Our target is a SnoaL-like domain protein from Roseovarius, and the sequence used here may be just one domain of it: MPSQVEKIQNIINAHINAWCRKSAEGVANTYTKDACFIINHGEPMNGHQDIADMVNGFCDEFPDVVLRLDHSFIAGLHAVYVWTFLGTQVGTGKYVEFQGWEEWELDENLKVTSSLGWYDAEDYERQLQA

The site brings together helices, strands and loops, with acidic side chains scattered among hydrophobic and aromatic ones. The binder was a nanobody, which began as: QVQLVESGGGLVQAGGSLRLSCAASRRTGKIYAMAWFRQAPGKEREFVAKIIWFNGVTTYGDSVKGRFTISRDKGKNTVYLQMDSLKPEDTAVYYCAARNTGGVYDTPEDYDYWGQGTQVTVSS

Predicted complex (target, then binder):
Amino acid sequence: MPSQVEKIQNIINAHINAWCRKSAEGVANTYTKDACFIINHGEPMNGHQDIADMVNGFCDEFPDVVLRLDHSFIAGLHAVYVWTFLGTQVGTGKYVEFQGWEEWELDENLKVTSSLGWYDAEDYERQLQA
Amino acid sequence: QVQLVESGGGLVQAGGSLRLSCAASRRTGKIYAMAWFRQAPGKEREFVAKIIWFNGVTTYGDSVKGRFTISRDKGKNTVYLQMDSLKPEDTAVYYCAARNTGGVYDTPEDYDYWGQGTQVTVSS
């Protein structure tokens, strides 16, 4: 039977694959229905609809999205994964390549209940202006 | 076309608080971010705060960091500005704005839709 670490790594991989398939539902299903996801210490996204809206926003803007898993670190029911996002913006043809990470707290069913994300928003917006 | 309507302005003593609201209509266009700007008499419009609509990421002007908080209610298409520890220098007309596209710079020219403004006056 896979260890808890192996199970969580598989969940991270499936989460990344859901992004690459542009499956907002697949991404949202990583989280509990009342999960709280905060990016860059901003305003929370609460629950599946908010998370799906965020995924759809990025995927609509970048229909060729690739999310690459760079690193993952797992300790008990806490995980961090570092990713690179690649895509070409609709309309402008501007290419973006930027890194970020997401820190997870998982429950005993291995669903994410709390998530903190970060990406360099200034760099991202600069690439869209270039 | 997006219509923006601000409310919540008024007169307040220094050290006090106000909360501004800006309701957005469901018209056309894709909104990337909503923001607050302010304009004191004889000055150019100054960026105050921005929230990226789909992911909640916020950005603040240096003069308001730690005192002002931008927030949103997606269900009401409304953005808020909580202004705490107000100073006489915060006296201005506050404008709600929205932009269709992202970018590093937040000048008035980067924003596509504007409200009519609401006056905030901070007395000493």
């Amino acid at each position: 039977m896979p260890s808890q670490v192996e199970k969580i790594q598989n969940i991270i991989n499936a989460h990344i694959n859901a992004w690459c398939r542009k499956s907002a539902e697949g991404v949202a299903n990583t989280y509990t229905k009342d999960a709280c996801f905060i990016i860059n210490h901003g305003e929370p996204m609460n629950g599946h609809q908010d998370i799906a809206d965020m995924v759809n926003g990025f995927c609509d803007e970048f229909p060729d999205v690739v999310l690459r898993l760079d690193h993952s670190f797992i300790a008990g029911l806490h995980a961090v994964y570092v990713w690179t996002f690649l895509g070409t913006q609709v309309g402008t043809g501007k290419y973006v390549e930027f890194q970020g990470w997401e820190e997870w707290e998982l429950d005993e069913n291995l669903k994410v209940t709390s998530s903190l994300g970060w990406y360099d928003a200034e760099d991202y917006e600069r690439q869209l202006q270039a | 076309q997006v219509q923006l309507v601000e409310s919540g302005g008024g007169l307040v003593q220094a050290g006090g608080s106000l909360r501004l609201s800006c309701a957005a209509s469901r018209r056309t266009g894709k909104i990337y971010a909503m923001a607050w700007f302010r304009q004191a008499p004889g000055k150019e419009r100054e960026f105050v705060a921005k929230i990226i609509w789909f992911n909640g990421v916020t950005t603040y002007g240096d003069s308001v960091k730690g005192r002002f908080t931008i927030s949103r209610d997606k269900g009401k298409n409304t953005v808020y500005l909580q202004m705490d520890s107000l100073k006489p220098e915060d006296t201005a007309v506050y404008y709600c704005a929205a932009r269709n596209t992202g970018g590093v710079y937040d000048t008035p020219e980067d924003y596509d839709y504007w409200g009519q403004g609401t006056q905030v006056t901070v007395s000493s």

Both chains are numbered sequentially, without an antibody numbering scheme. No affinity was measured, so every structure and binding outcome you will meet is a prediction.

In the starting model, the binder's CDR2 lay against target I39, E43, M54, F58 and Y119, while CDR1 and CDR3 reached the helix carrying target E125. Binder lysines paired with acidic target residues: K30 with E61, K50 with E125, and K74 with D50 and D53. Each candidate was made from the best design so far, which I will call the parent sequence.

## Candidate 1: G103T

We begin in CDR3, where G103T made predicted binding stronger. The glycine had grazed target E125 and Q129, and the threonine only grazed target Q89, so direct contacts hardly explain the gain. Replacing a flexible glycine may have steadied the loop. The change was carried forward.

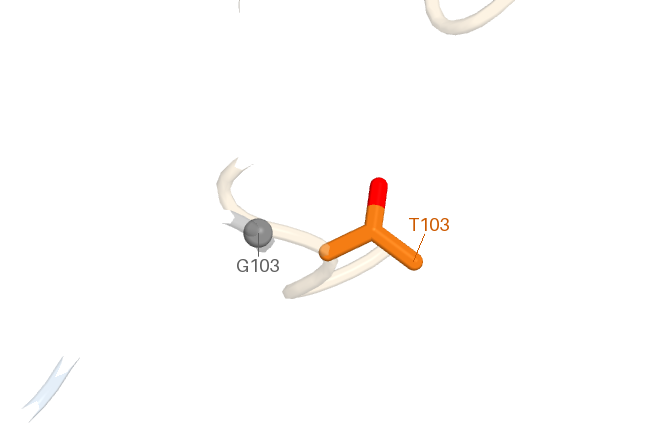
G103T, with the old binder laid onto the new pose, the old residue gray and the new orange; target residues, blue in close-ups, are too distant to be drawn here. Throughout, dashed lines are the polar contacts of just the one model drawn; a bond that most other predictions lack is treated as absent in the text.

## Candidate 2: V57E

With V57E, in CDR2, the nanobody was predicted to bind far more weakly. Valine had rested against target I39 and Y119. The candidate could not be placed reliably, so I can only suggest that a charged group was unwelcome on that largely hydrophobic patch.

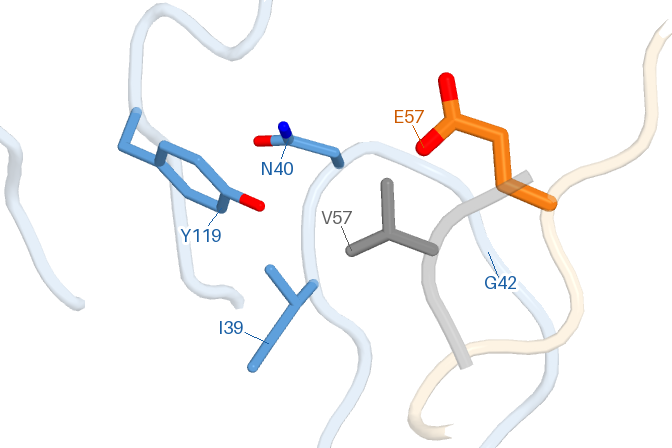
V57E beside target I39, N40, G42 and Y119.

## Candidate 3: N55S

N55S, also in CDR2, scored below the parent sequence. Asparagine had lain against target M54 and F58, whereas the shorter serine reached only F58. In this background, losing the methionine contact may have been the cost.

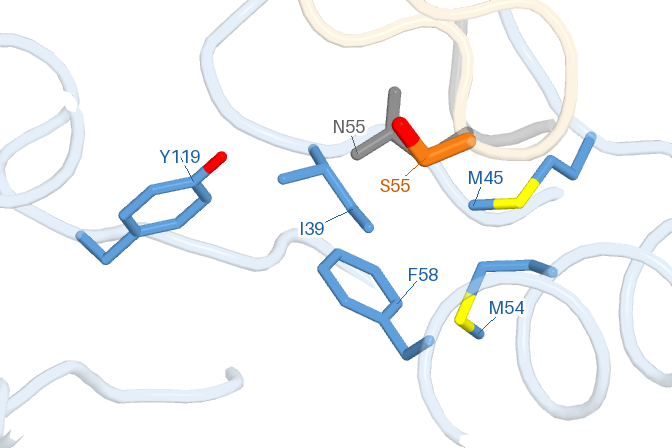
N55S with nearby target residues, including M54 and F58.

## Candidate 4: G102D

Back in CDR3, predicted binding was much weaker after G102D. Glycine had skimmed target E61, Q89 and L128. Aspartate made a hydrogen bond to target Y124, and binder V57 gained contact with target N40, but the new carboxylate sat near target E61. Repulsion between like charges probably outweighed those gains.

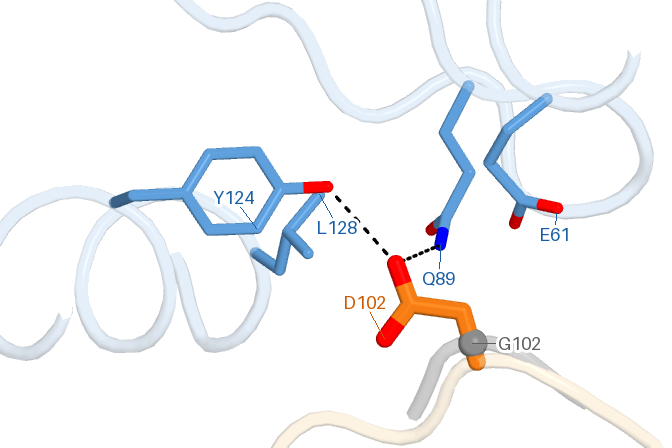
G102D among target E61, Q89, Y124 and L128.

## Candidate 5: T103R

The CDR3 change T103R scored about level with the parent sequence. Like threonine, arginine just brushed target Q89, adding a light touch on target T92. Its charge found no acidic partner, which may be why it offered nothing extra. Threonine stayed.

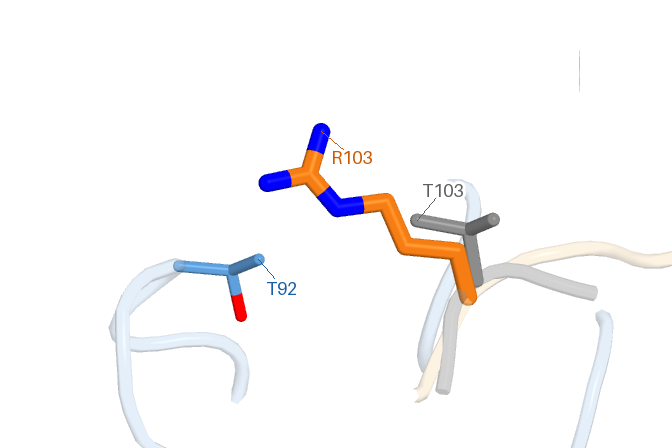
T103R near target T92.

## Candidate 6: F54W

F54W enlarged an aromatic ring in CDR2, and the candidate scored far below the parent sequence. Phenylalanine had nestled against a helix at target M54, G57 and F58. Tryptophan may have been too bulky there, though no trustworthy pose emerged to test that idea.

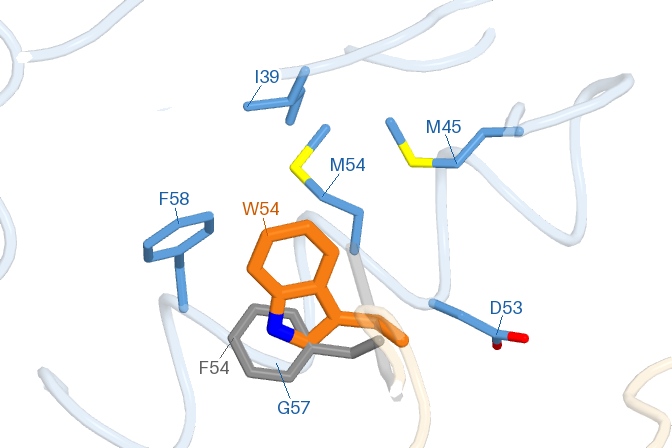
F54W with surrounding target residues, including M54, G57 and F58.

## Candidate 7: V104L

V104L, in CDR3, gave weaker predicted binding. Valine had leaned on target E125 and L128, while leucine met target Q129 instead. The longer side chain apparently could not settle into the same place on the helix.

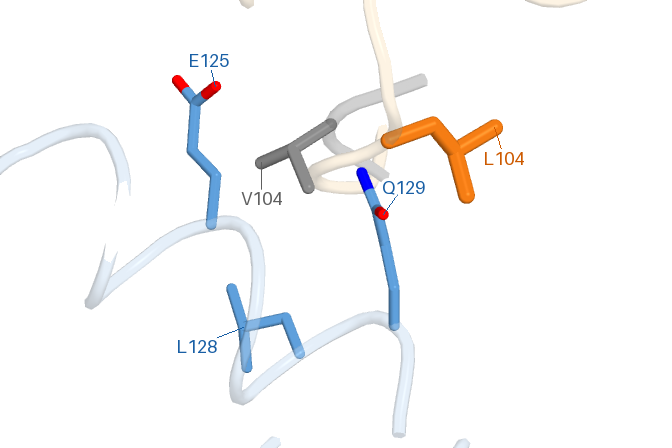
V104L alongside target E125, L128 and Q129.

## Candidate 8: V104D

At the same position, V104D was also predicted to bind more weakly. Aspartate stayed against target E125, itself acidic, but lost target L128. Both replacements gave up that leucine, suggesting that valine's hydrophobic contact with it was useful.

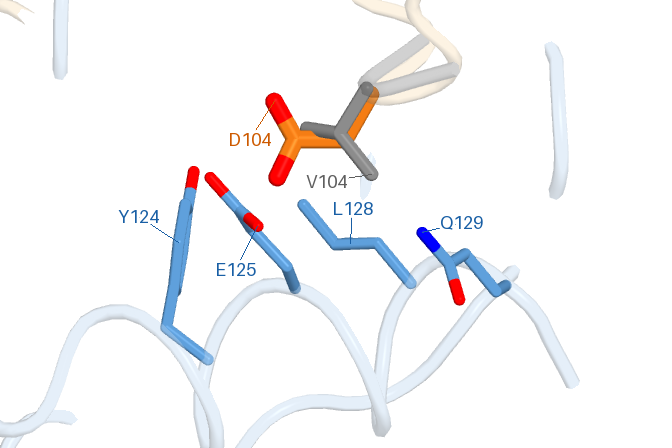
V104D with target Y124, E125, L128 and Q129.

## Candidate 9: G56F

In CDR2, G56F scored below the parent sequence. Glycine's backbone had hydrogen-bonded to the backbone of target E43. Phenylalanine kept that bond and added packing against target E43 and M45, but binder K74 lost its salt bridge to target D53. Making room for the ring may have shifted the binder.

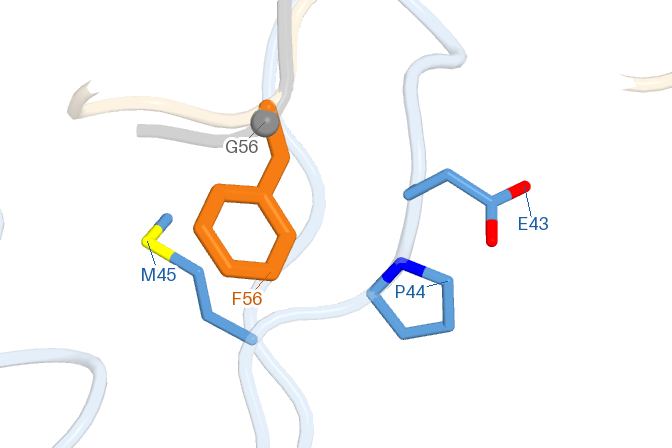
G56F next to target E43, P44 and M45.

## Candidate 10: I51T

Predicted binding was weaker with the CDR2 change I51T. Isoleucine had pressed against target E43, which the smaller threonine scarcely reached. Binder R72 gained a salt bridge to that glutamate, and binder Y105 a hydrogen bond to target Q129, but these apparently did not compensate. Remember that even glutamate offers a hydrocarbon stretch to pack against.

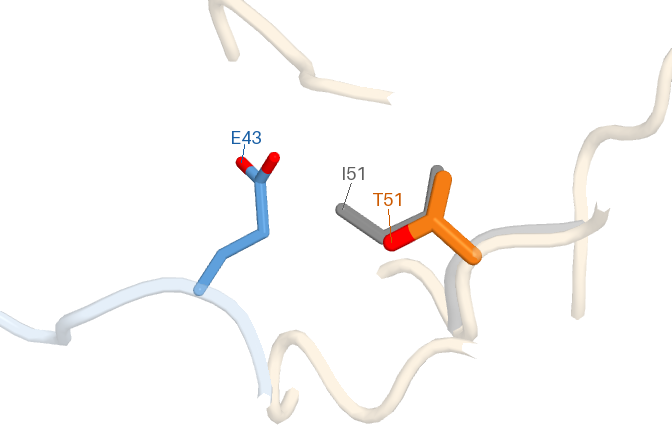
I51T beside target E43.

## Candidate 11: F54M

Returning to the CDR2 phenylalanine, F54M left predicted binding much weaker. The new methionine kept target G57 and F58 but lost target M54. Elsewhere, binder N55 gained a hydrogen bond to target Y119, and binder V57 met target N40. Taken with the tryptophan result, this suggests that the helix suited phenylalanine's particular size and shape.

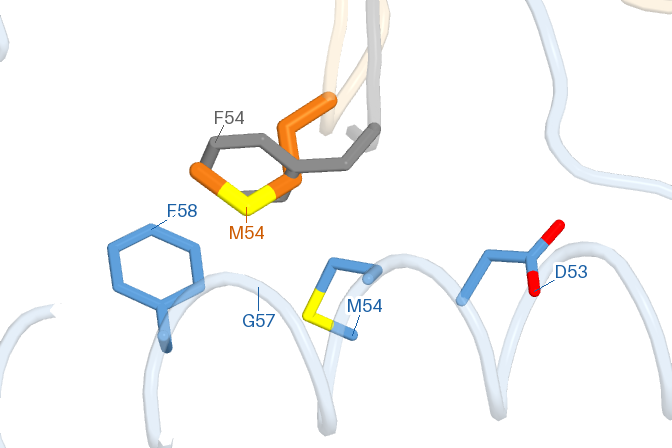
Binder F54M facing target D53, M54, G57 and F58.

## Candidate 12: V57I

V57I added a single carbon in CDR2 and scored far below the parent sequence. Valine had fitted against target I39 and Y119, but the new complex was too uncertain to interpret. Since glutamate and isoleucine both fared badly, size may have mattered here as well as polarity.

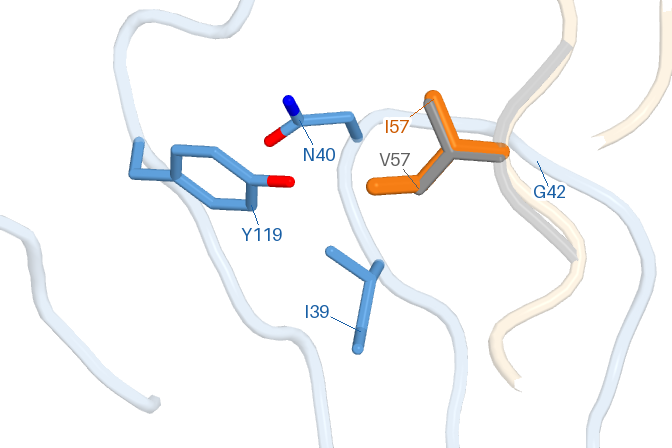
V57I with target I39, N40, G42 and Y119.

## Candidate 13: Y32N

Over in CDR1, Y32N was predicted to bind far more weakly. In the parent sequence, tyrosine made only glancing contact with target E61 and Y124, and the candidate had no dependable pose. Those contacts do not explain so large a loss; perhaps the ring supported the binder's own loops.

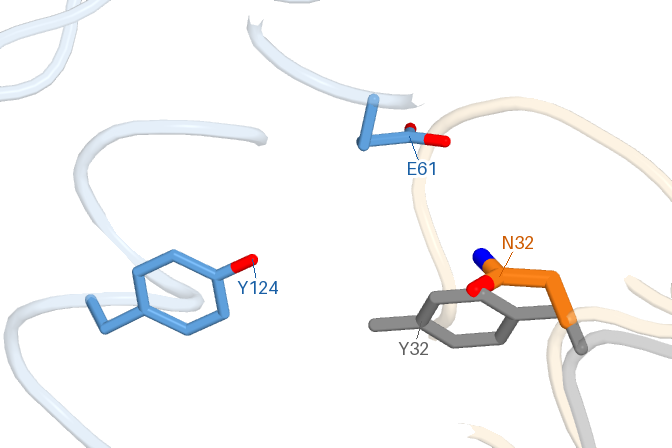
Y32N near target E61 and Y124.

## Candidate 14: T58L

With T58L, in CDR2, the nanobody was predicted to bind more tightly. Threonine had hovered at the edge of target H41, G42 and E43, whereas leucine settled onto G42. Glycine leaves its backbone exposed, and the longer hydrophobic side chain plausibly covered it better. This became the parent sequence.

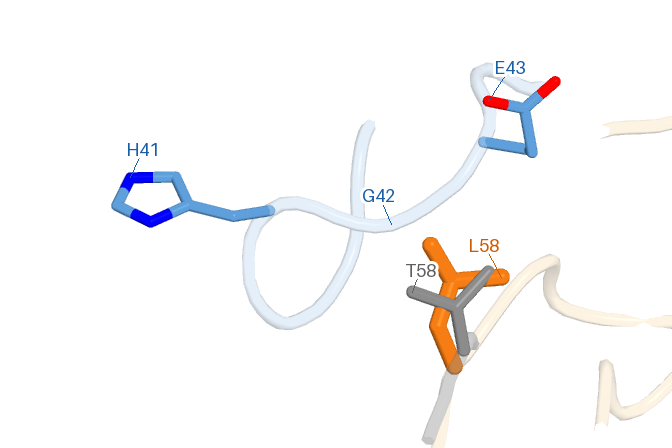
T58L alongside target H41, G42 and E43.

## Candidate 15: G56S

G56S, in CDR2, made predicted binding much weaker. Serine preserved the backbone bond to target E43 and added packing there. However, binder F54 lost target M54, and binder R72 lost its hydrogen bond to the backbone of target P44. As with G56F, a side chain here seemed to disturb contacts elsewhere.

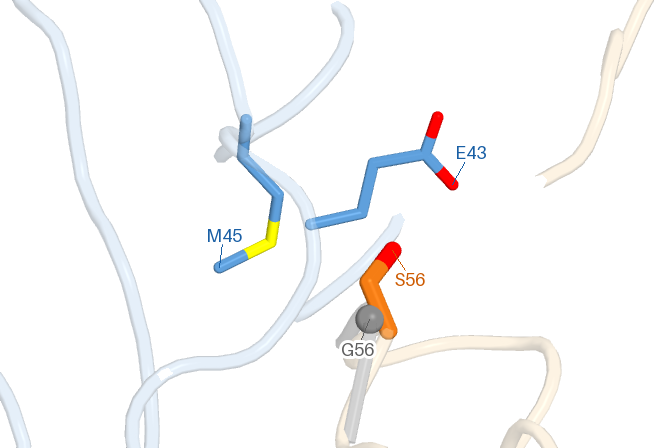
G56S beside target E43 and M45.

## Candidate 16: I51H

The CDR2 change I51H scored below the parent sequence. Histidine lay against target E43 as isoleucine had, while binder V104 lost contact with target Q129. The local contacts say little here, though the distant loss could reflect a small shift in pose.

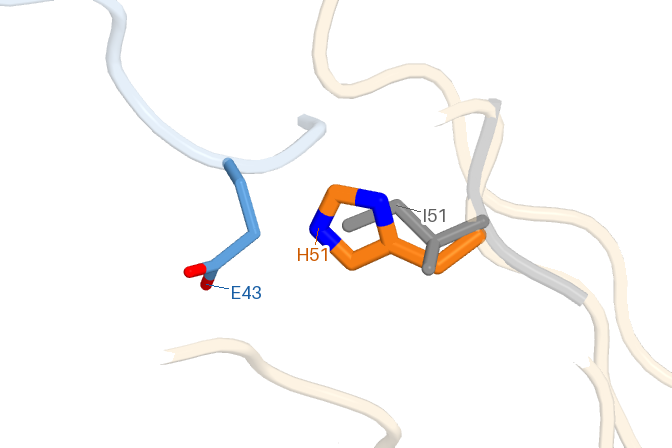
I51H next to target E43.

## Candidate 17: N55S

N55S came up again, now with L58 nearby in CDR2, and predicted binding was stronger. Asparagine and serine both rested on target F58, so the contacts leave the gain unexplained. Notice, though, that this time asparagine had no packing against target M54 to lose. T58L was the only sequence difference between the two attempts, and it may have altered how the loop sat. Serine was carried forward.

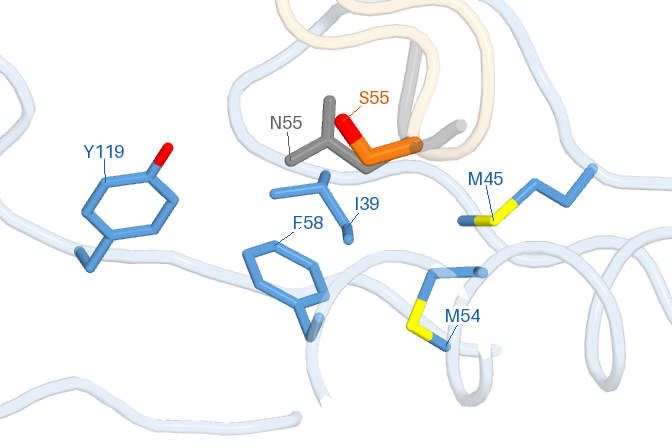
N55S among target I39, M45, M54, F58 and Y119.

## Candidate 18: I51K

I51K put a positive charge into CDR2, and predicted binding was far weaker. Lysine exchanged isoleucine's packing against target E43 for a salt bridge. Meanwhile, in the binder's framework, R72 lost its bond to the target P44 backbone, and K74 lost both its packing against target D50 and its bridge to target D53. Forming the new pair may have pulled the framework out of position.

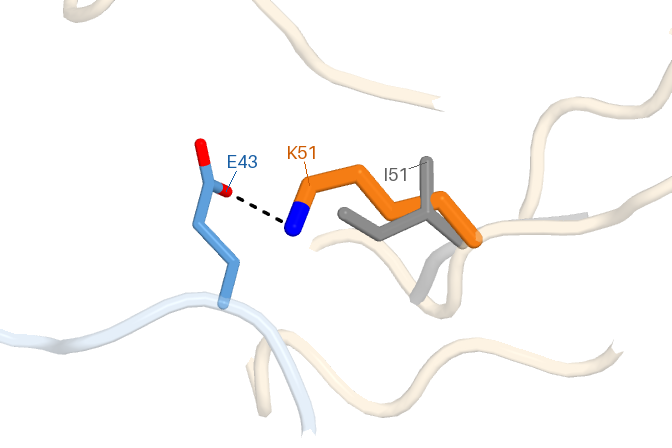
I51K with target E43.

## What this target wants

The best design overall carried G103T+T58L+N55S. It scored far above the starting nanobody, and its interface was modelled with confidence. Here is its sequence: QVQLVESGGGLVQAGGSLRLSCAASRRTGKIYAMAWFRQAPGKEREFVAKIIWFSGVLTYGDSVKGRFTISRDKGKNTVYLQMDSLKPEDTAVYYCAARNTGTVYDTPEDYDYWGQGTQVTVSS

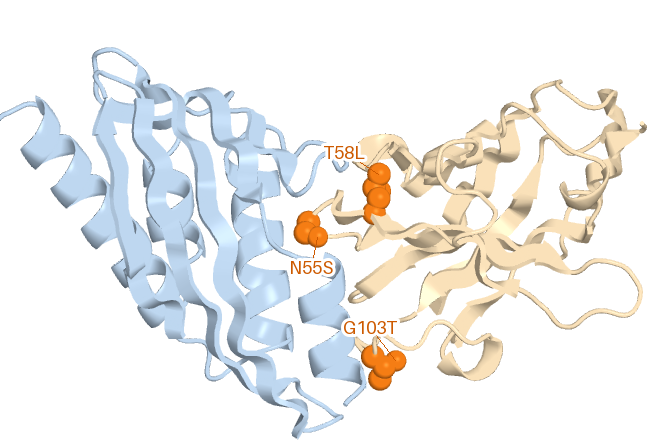
The whole final complex, with the target pale blue, the binder pale orange and the side chains that differ from the start as orange spheres.

So what should you take away? The predictions favor a closely fitted CDR2. On the binder, that means phenylalanine at 54 against target M54, G57 and F58, a compact valine at 57 against target I39, and isoleucine at 51 against target E43. They favor glycine at 56, bonded backbone to backbone with that glutamate, and leucine at 58 over target G42. Serine at binder position 55 was preferred only once that leucine was present.

Around this core, the final model paired binder K50 with target E125 and binder K74 with target D50 and D53, while binder R72 held target E43 and P44, although none of these binder positions was varied. In the other binder loops, the predictions favor tyrosine at 32, glycine at 102, threonine or arginine at 103, and valine at 104 against target L128.

They argue against acidic side chains at binder 57, 102 and 104, extra bulk at 54, 56 and 57, and polar replacements at 51. Above all, check the whole interface: several candidates gained an attractive local contact, gave up others elsewhere, and were predicted to bind more weakly.